Side-chain replacements in a nanobody directed at a Rhizobium DUF2267 protein

The target, a DUF2267 domain-containing protein from Rhizobium or possibly one domain of it, has the sequence: MNFIPSQTFSDSAHQAETWVVELSEYLHCERNEAYECLRSVLHALRDSMSQKAMADFSAHLPPLIRGLFYENWRPEHTQPCSNRMAFLASVGTRSVRLNDIGVEQATQNVFKLLDHRLSPPAIKKVKLAMNPSLGSLWPERPRQSNSAA

The starting nanobody has the sequence: QVQLVESGGGLVQTGGSLRLSCAASGRTFDLYSMGWFRQAPGKEREFVSSIGAISGTTFYANSVKGRFTISRDNAKNTVYLQMNSLKAEDTAVYYCAASGHYSRGGMPESRVNYWGQGTQVTVSS

Here is the predicted structure of the unmutated complex.
Amino acid sequence: MNFIPSQTFSDSAHQAETWVVELSEYLHCERNEAYECLRSVLHALRDSMSQKAMADFSAHLPPLIRGLFYENWRPEHTQPCSNRMAFLASVGTRSVRLNDIGVEQATQNVFKLLDHRLSPPAIKKVKLAMNPSLGSLWPERPRQSNSAA
Amino acid sequence: QVQLVESGGGLVQTGGSLRLSCAASGRTFDLYSMGWFRQAPGKEREFVSSIGAISGTTFYANSVKGRFTISRDNAKNTVYLQMNSLKAEDTAVYYCAASGHYSRGGMPESRVNYWGQGTQVTVSS
């Protein structure tokens, strides 16, 4: 079968699970904890974006990760974050599990996950939608996928 | 059910090399941490090596560090163990293992979800 335009539910679940597994390996934590970190950071990111930025960015997410991104979304609660501390505070209010992992560590590793999984155009759109003061939350250099470095 | 089938065991001289393979059934292979355990006659099964599902993070028992290398090929649903500089003490039945849990510092036997049938490795002096 070579023309299915979208993934089946089983394929979508598998793809989303690979994101959670990867994050759990970055954080050295259980997968349910990684899921909560991913959810919290995506929601803080979503609520810091305009609706146009959300639509542009979320189009690059796997279907179930996109569903997670929009979960419980209330457009009237959108507020651009003015600085790094405000963004991390927003992440921290979304789950008490982040107290054990560390809000900054969880956030940085979700951005590492995004940097690994998304295409350069998708990464550019997220970075353009964010306050420049958040740049230090991203990995500082390109990854080498086919080298030992 | 996930099935794991080991191959590549055999007889080899001290100082020799051997490469074990473990073929996994199912499309969820890339969700499992994979590992190798071994059991020598009269001894308990012991951890040898593991590799993370996605990050590729590897762990090795101290007795095999520097001599054994674990790798995985998700396109082929296969995990490998390259065993170099083999010693008589490496003689054992080697088991492939799959775990859906994150394992800090290795793979605990209690966290293994699926086991292979085992393949015999015999190192003769």

The site is a largely helical, glutamate-rich surface running from target His14 to Arg31, with a loop at His28, Cys29 and Glu30. In the binder's CDR1, Asp30 and Leu31 meet the His14 end, and Leu31 also reaches target Arg31. CDR2 residues 53 to 55 gather around target Glu25, while CDR3 extends across the loop. Both chains are numbered sequentially, without an antibody numbering scheme.

All structures and effects here are computed, and remain plausible but untested predictions. Each mutant is made from, and compared with, the best design so far, called the reference.

1. L31R makes the nanobody far less likely to bind, by the model. Binder Leu31 packs against target His14, Glu17 and Thr18, and its backbone hydrogen-bonds to target Arg31. With arginine, no reliable pose emerges. A long, charged side chain probably fits this nonpolar contact poorly and may be repelled by the target's arginine.

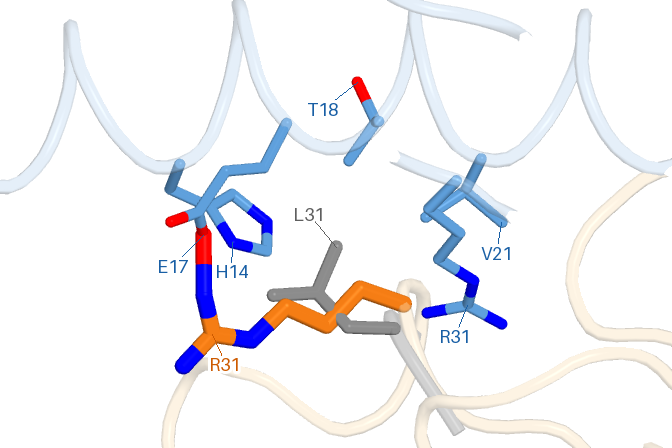
L31R near target His14, Glu17, Thr18, Val21 and Arg31, with the old side chain gray, the new one orange and target residues blue. Only one of the repeated predictions is pictured each time, with dashes for its possible hydrogen bonds; some don't hold up in repeat predictions, and the text doesn't count them.

2. T28N and I54P together lower the predicted affinity and leave the pose uncertain. Binder Thr28 only grazes target His14, whereas Ile54 rests on target Thr18, Val21 and Glu22 and makes a backbone hydrogen bond to Glu25. Proline lacks an amide hydrogen to donate and constrains the loop, making it the likelier cause, although neither replacement is tested alone.

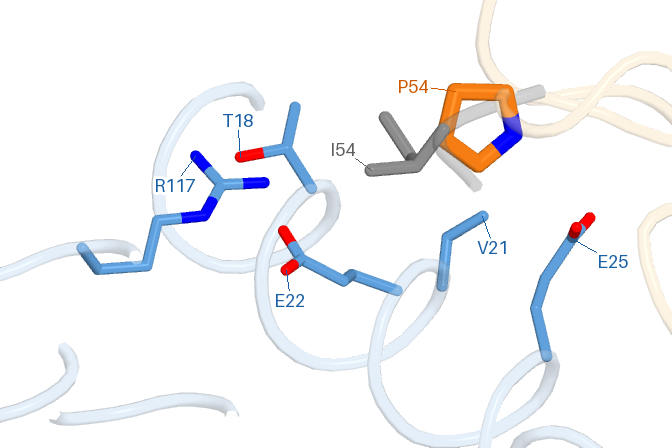
I54P beside target Thr18, Val21, Glu22, Glu25 and Arg117.

3. G100D, in CDR3, has a positive predicted effect and becomes the reference. Glycine and aspartate make the same backbone hydrogen bond to target Arg31, so no new contact explains the gain. Aspartate may steady the loop or offer a favorable charge near the arginine, though no salt bridge appears.

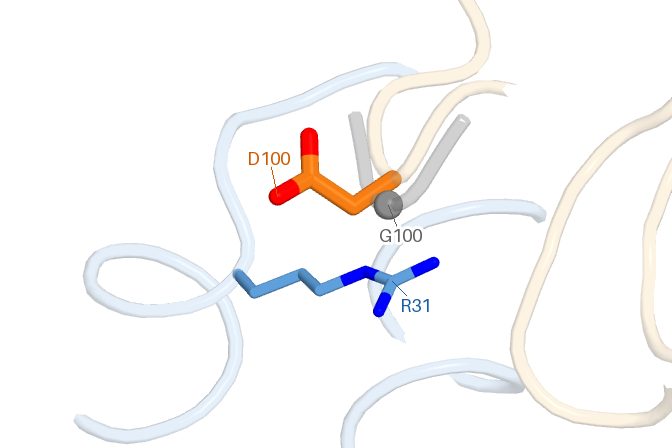
G100D beside target Arg31.

4. With D30S and D100N, the modelled interaction gets much weaker. In the reference, binder Asp30 hydrogen-bonds to target His14 and the Asp100 backbone to target Arg31; the mutant cannot be placed with confidence. Each replacement removes a negative charge, but their shares of the loss cannot be separated.

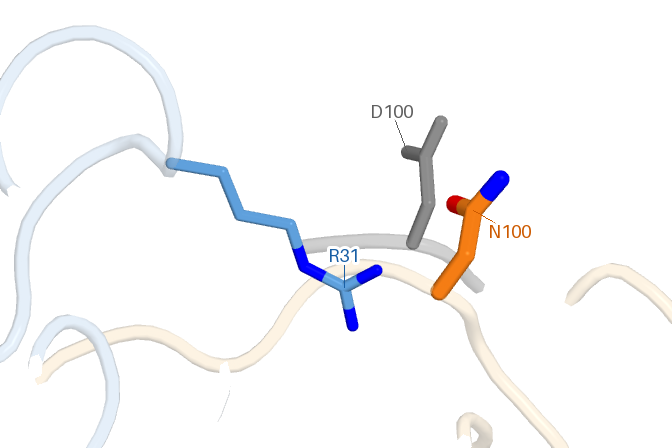
D100N beside target Arg31.

5. D30T alone gives a lower predicted affinity. The hydrogen bond from binder Asp30 to target His14 disappears, and threonine finds no lasting contact. Its short, neutral side chain appears to be a poor substitute for a carboxylate facing histidine.

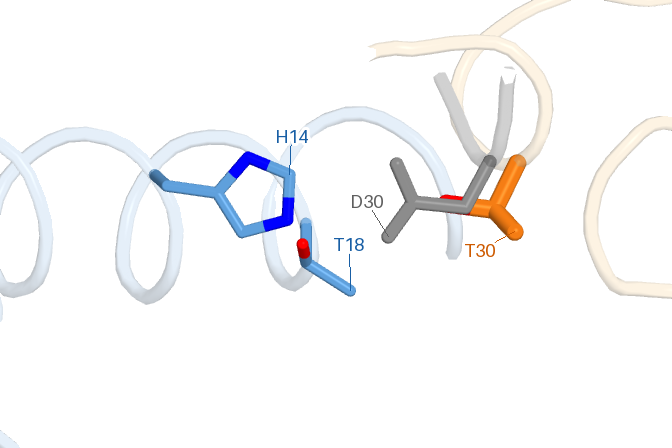
D30T near target His14 and Thr18.

6. The predicted effect of A53Q is strongly negative. Binder Ala53 hydrogen-bonds to target Glu25 through its backbone, while the glutamine mutant has no dependable pose. A backbone lying this close to the target may leave little room for a longer side chain.

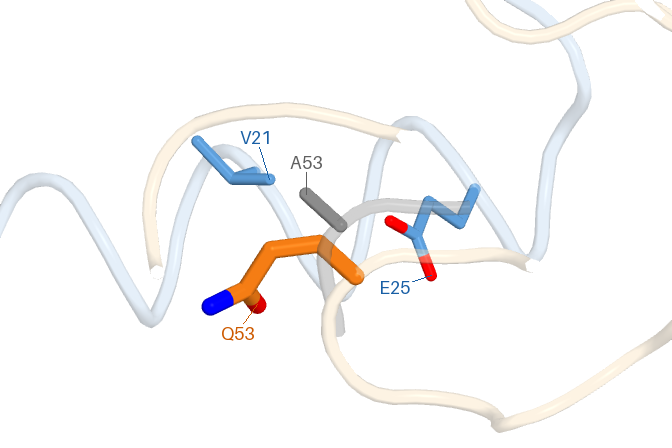
A53Q near target Val21 and Glu25.

7. A53S is less likely to bind, by the model. Binder Ser53 keeps the backbone bond to target Glu25 and adds a side-chain hydrogen bond to it, so the contacts alone do not explain the decline. The new bond may fail to repay the cost of taking a hydroxyl out of water in a confined space.

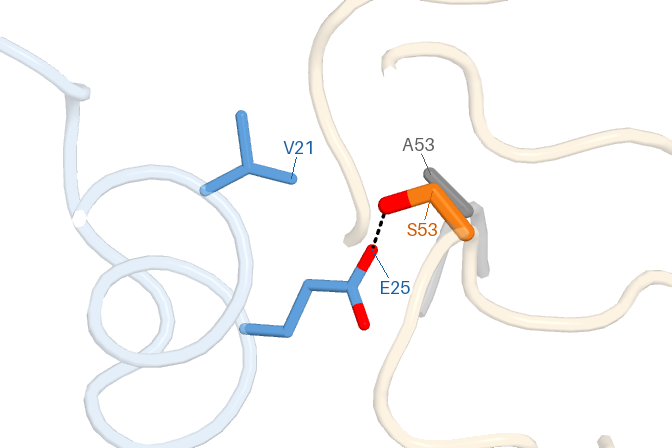
A53S near target Val21 and Glu25.

8. S103P strengthens the modelled interaction and joins G100D in the reference. Both serine and proline at this binder position merely brush target His28. With the contact unchanged, one possible explanation is that proline stiffens CDR3 in a shape suited to the site.

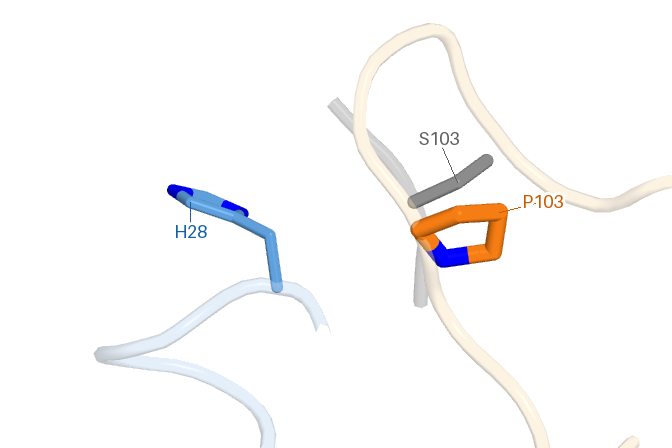
S103P beside target His28.

9. Predicted affinity is lower with Y102T. In the reference, binder Tyr102 touches target Glu25 and His28 only lightly. Threonine hydrogen-bonds to target Ser24 and packs against Ser24 and Glu25, but binder His101 loses its packing on target Glu30, and Arg104 its hydrogen bond to target His28. The local gain seems to come at the expense of the rest of CDR3.

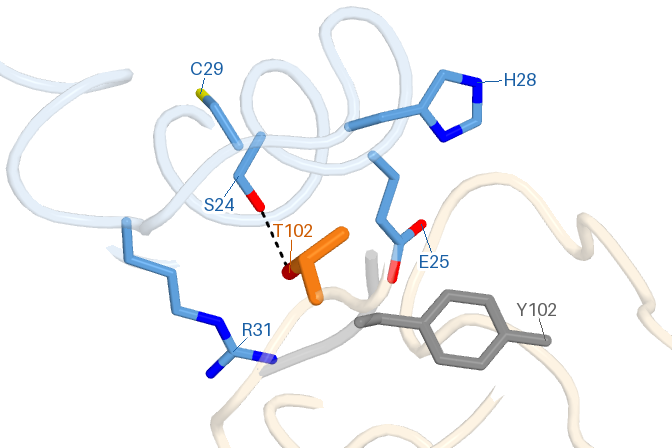
Y102T among target Ser24, Glu25, His28, Cys29 and Arg31.

10. R104K leaves predicted affinity about the same, and the reference keeps arginine. Binder Lys104 still lies against target His28 but lacks arginine's hydrogen bond to it. A salt bridge between binder Arg27 and target Asp11 also goes. Neither interaction appears essential, and the packing shared by these long side chains may be enough.

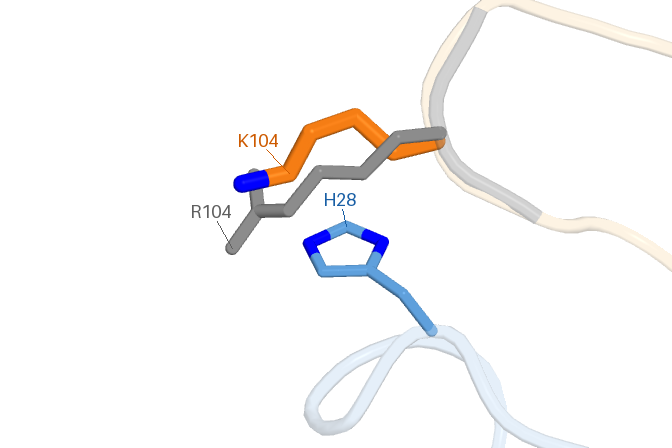
R104K beside target His28.

11. The predicted effect of I54F with D100V is negative. Binder Phe54 keeps isoleucine's contacts with target Val21, Glu22 and Glu25 and adds Thr18, which isoleucine does not pack against in this reference. Binder Val100 retains the backbone bond to target Arg31 and now packs against it, while binder His101 loses contact with target Glu30. The extra packing brings no net benefit, but neither replacement can be singled out.

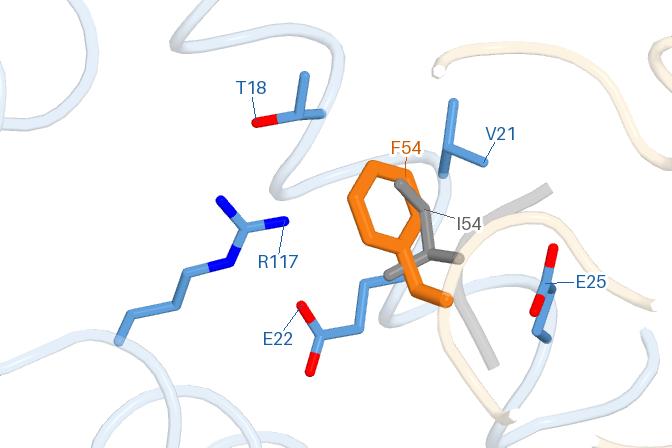
I54F beside target Thr18, Val21, Glu22, Glu25 and Arg117.

12. S55D is about as likely to bind as the reference, by the model, and is not carried forward. Binder Ser55 packs against target Glu25 and hydrogen-bonds to it through both backbone and side chain. Aspartate keeps only the backbone bond and brings a like charge close to the glutamate. The contacts do not explain this tolerance, though the backbone bond may be what matters most.

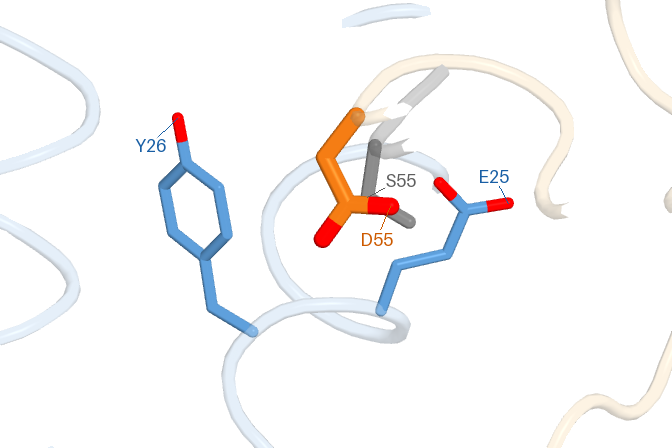
S55D near target Glu25 and Tyr26.

13. D100L makes the modelled interaction far weaker. Binder Leu100 keeps the backbone bond to target Arg31 and adds packing there, while binder Tyr102 gains a hydrogen bond and packing with target His28. As in the valine mutant, however, binder His101 no longer rests on target Glu30. A hydrophobic residue at position 100 plausibly shifts CDR3 and forfeits a helpful charge.

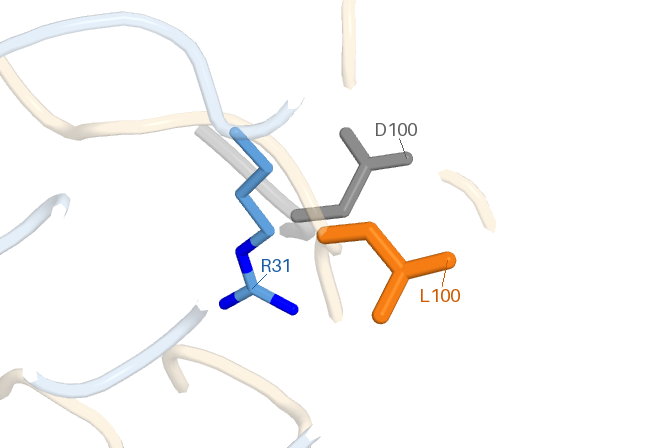
D100L beside target Arg31.

14. Together, S55T and H101F give a higher predicted affinity, and both enter the reference. Binder Thr55 preserves serine's interactions with target Glu25 and also packs against Tyr26. Binder Phe101 keeps histidine's contact with target Glu30 and extends it to Cys29. Each adds nonpolar surface while retaining existing contacts, and either or both could account for the gain.

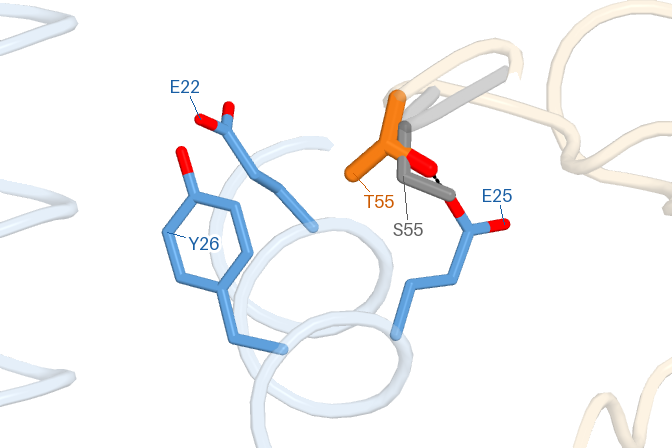
S55T near target Glu22, Glu25 and Tyr26.

15. T55H weakens the modelled interaction. Binder His55 retains the backbone bond to target Glu25 and the packing on Tyr26, but loses threonine's side-chain bond and packing with Glu25. Binder Tyr102 also stops packing on that glutamate. Since aspartate is tolerated here without a hydroxyl, the ring's bulk may matter more than the lost bond.

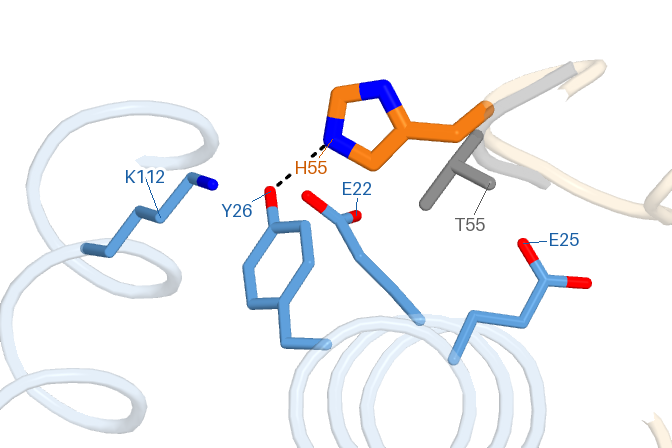
T55H near target Glu22, Glu25, Tyr26 and Lys112.

The best design is mutant 14, which carries S55T, G100D, H101F and S103P. It has a confidently modelled interface and is predicted to be far more likely to bind than the starting nanobody.

Its sequence is: QVQLVESGGGLVQTGGSLRLSCAASGRTFDLYSMGWFRQAPGKEREFVSSIGAITGTTFYANSVKGRFTISRDNAKNTVYLQMNSLKAEDTAVYYCAASDFYPRGGMPESRVNYWGQGTQVTVSS

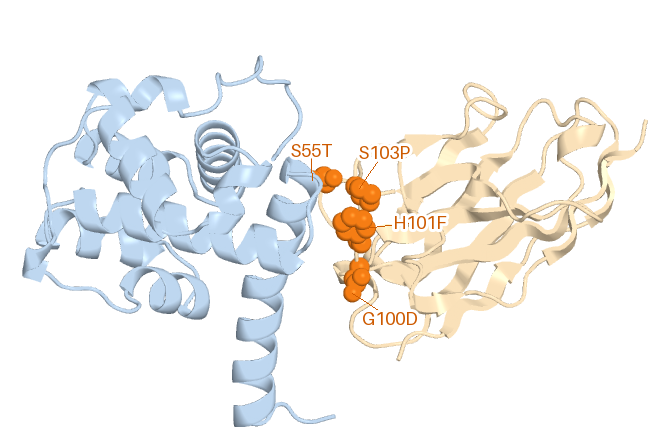
The final complex, with the target pale blue, the binder pale orange and side chains that differ from the start shown as orange spheres.

Against this target, the predictions favor a CDR1 with Asp30 facing target His14 and a nonpolar Leu31 against His14, Glu17 and Thr18. In CDR2, they favor backbone hydrogen bonds to target Glu25, with a small Ala53, a hydrophobic Ile54 over Thr18, Val21 and Glu22, and a compact residue such as threonine at 55. In CDR3, they favor Asp100 beside target Arg31, an aromatic residue at 101 over Cys29 and Glu30, Tyr102 near Glu25, and proline at 103. Either arginine or lysine serves at 104 against target His28. Binder Arg111 retains its salt bridge with target Glu30, though its importance is untested.

The predictions disfavor short neutral residues at binder position 30, arginine at 31, larger or polar residues at 53, histidine at 55, hydrophobic residues at 100, threonine at 102 and, less certainly, proline at 54. An added contact is not enough in itself, especially when it costs CDR3 its hold on the target's His28 to Glu30 loop.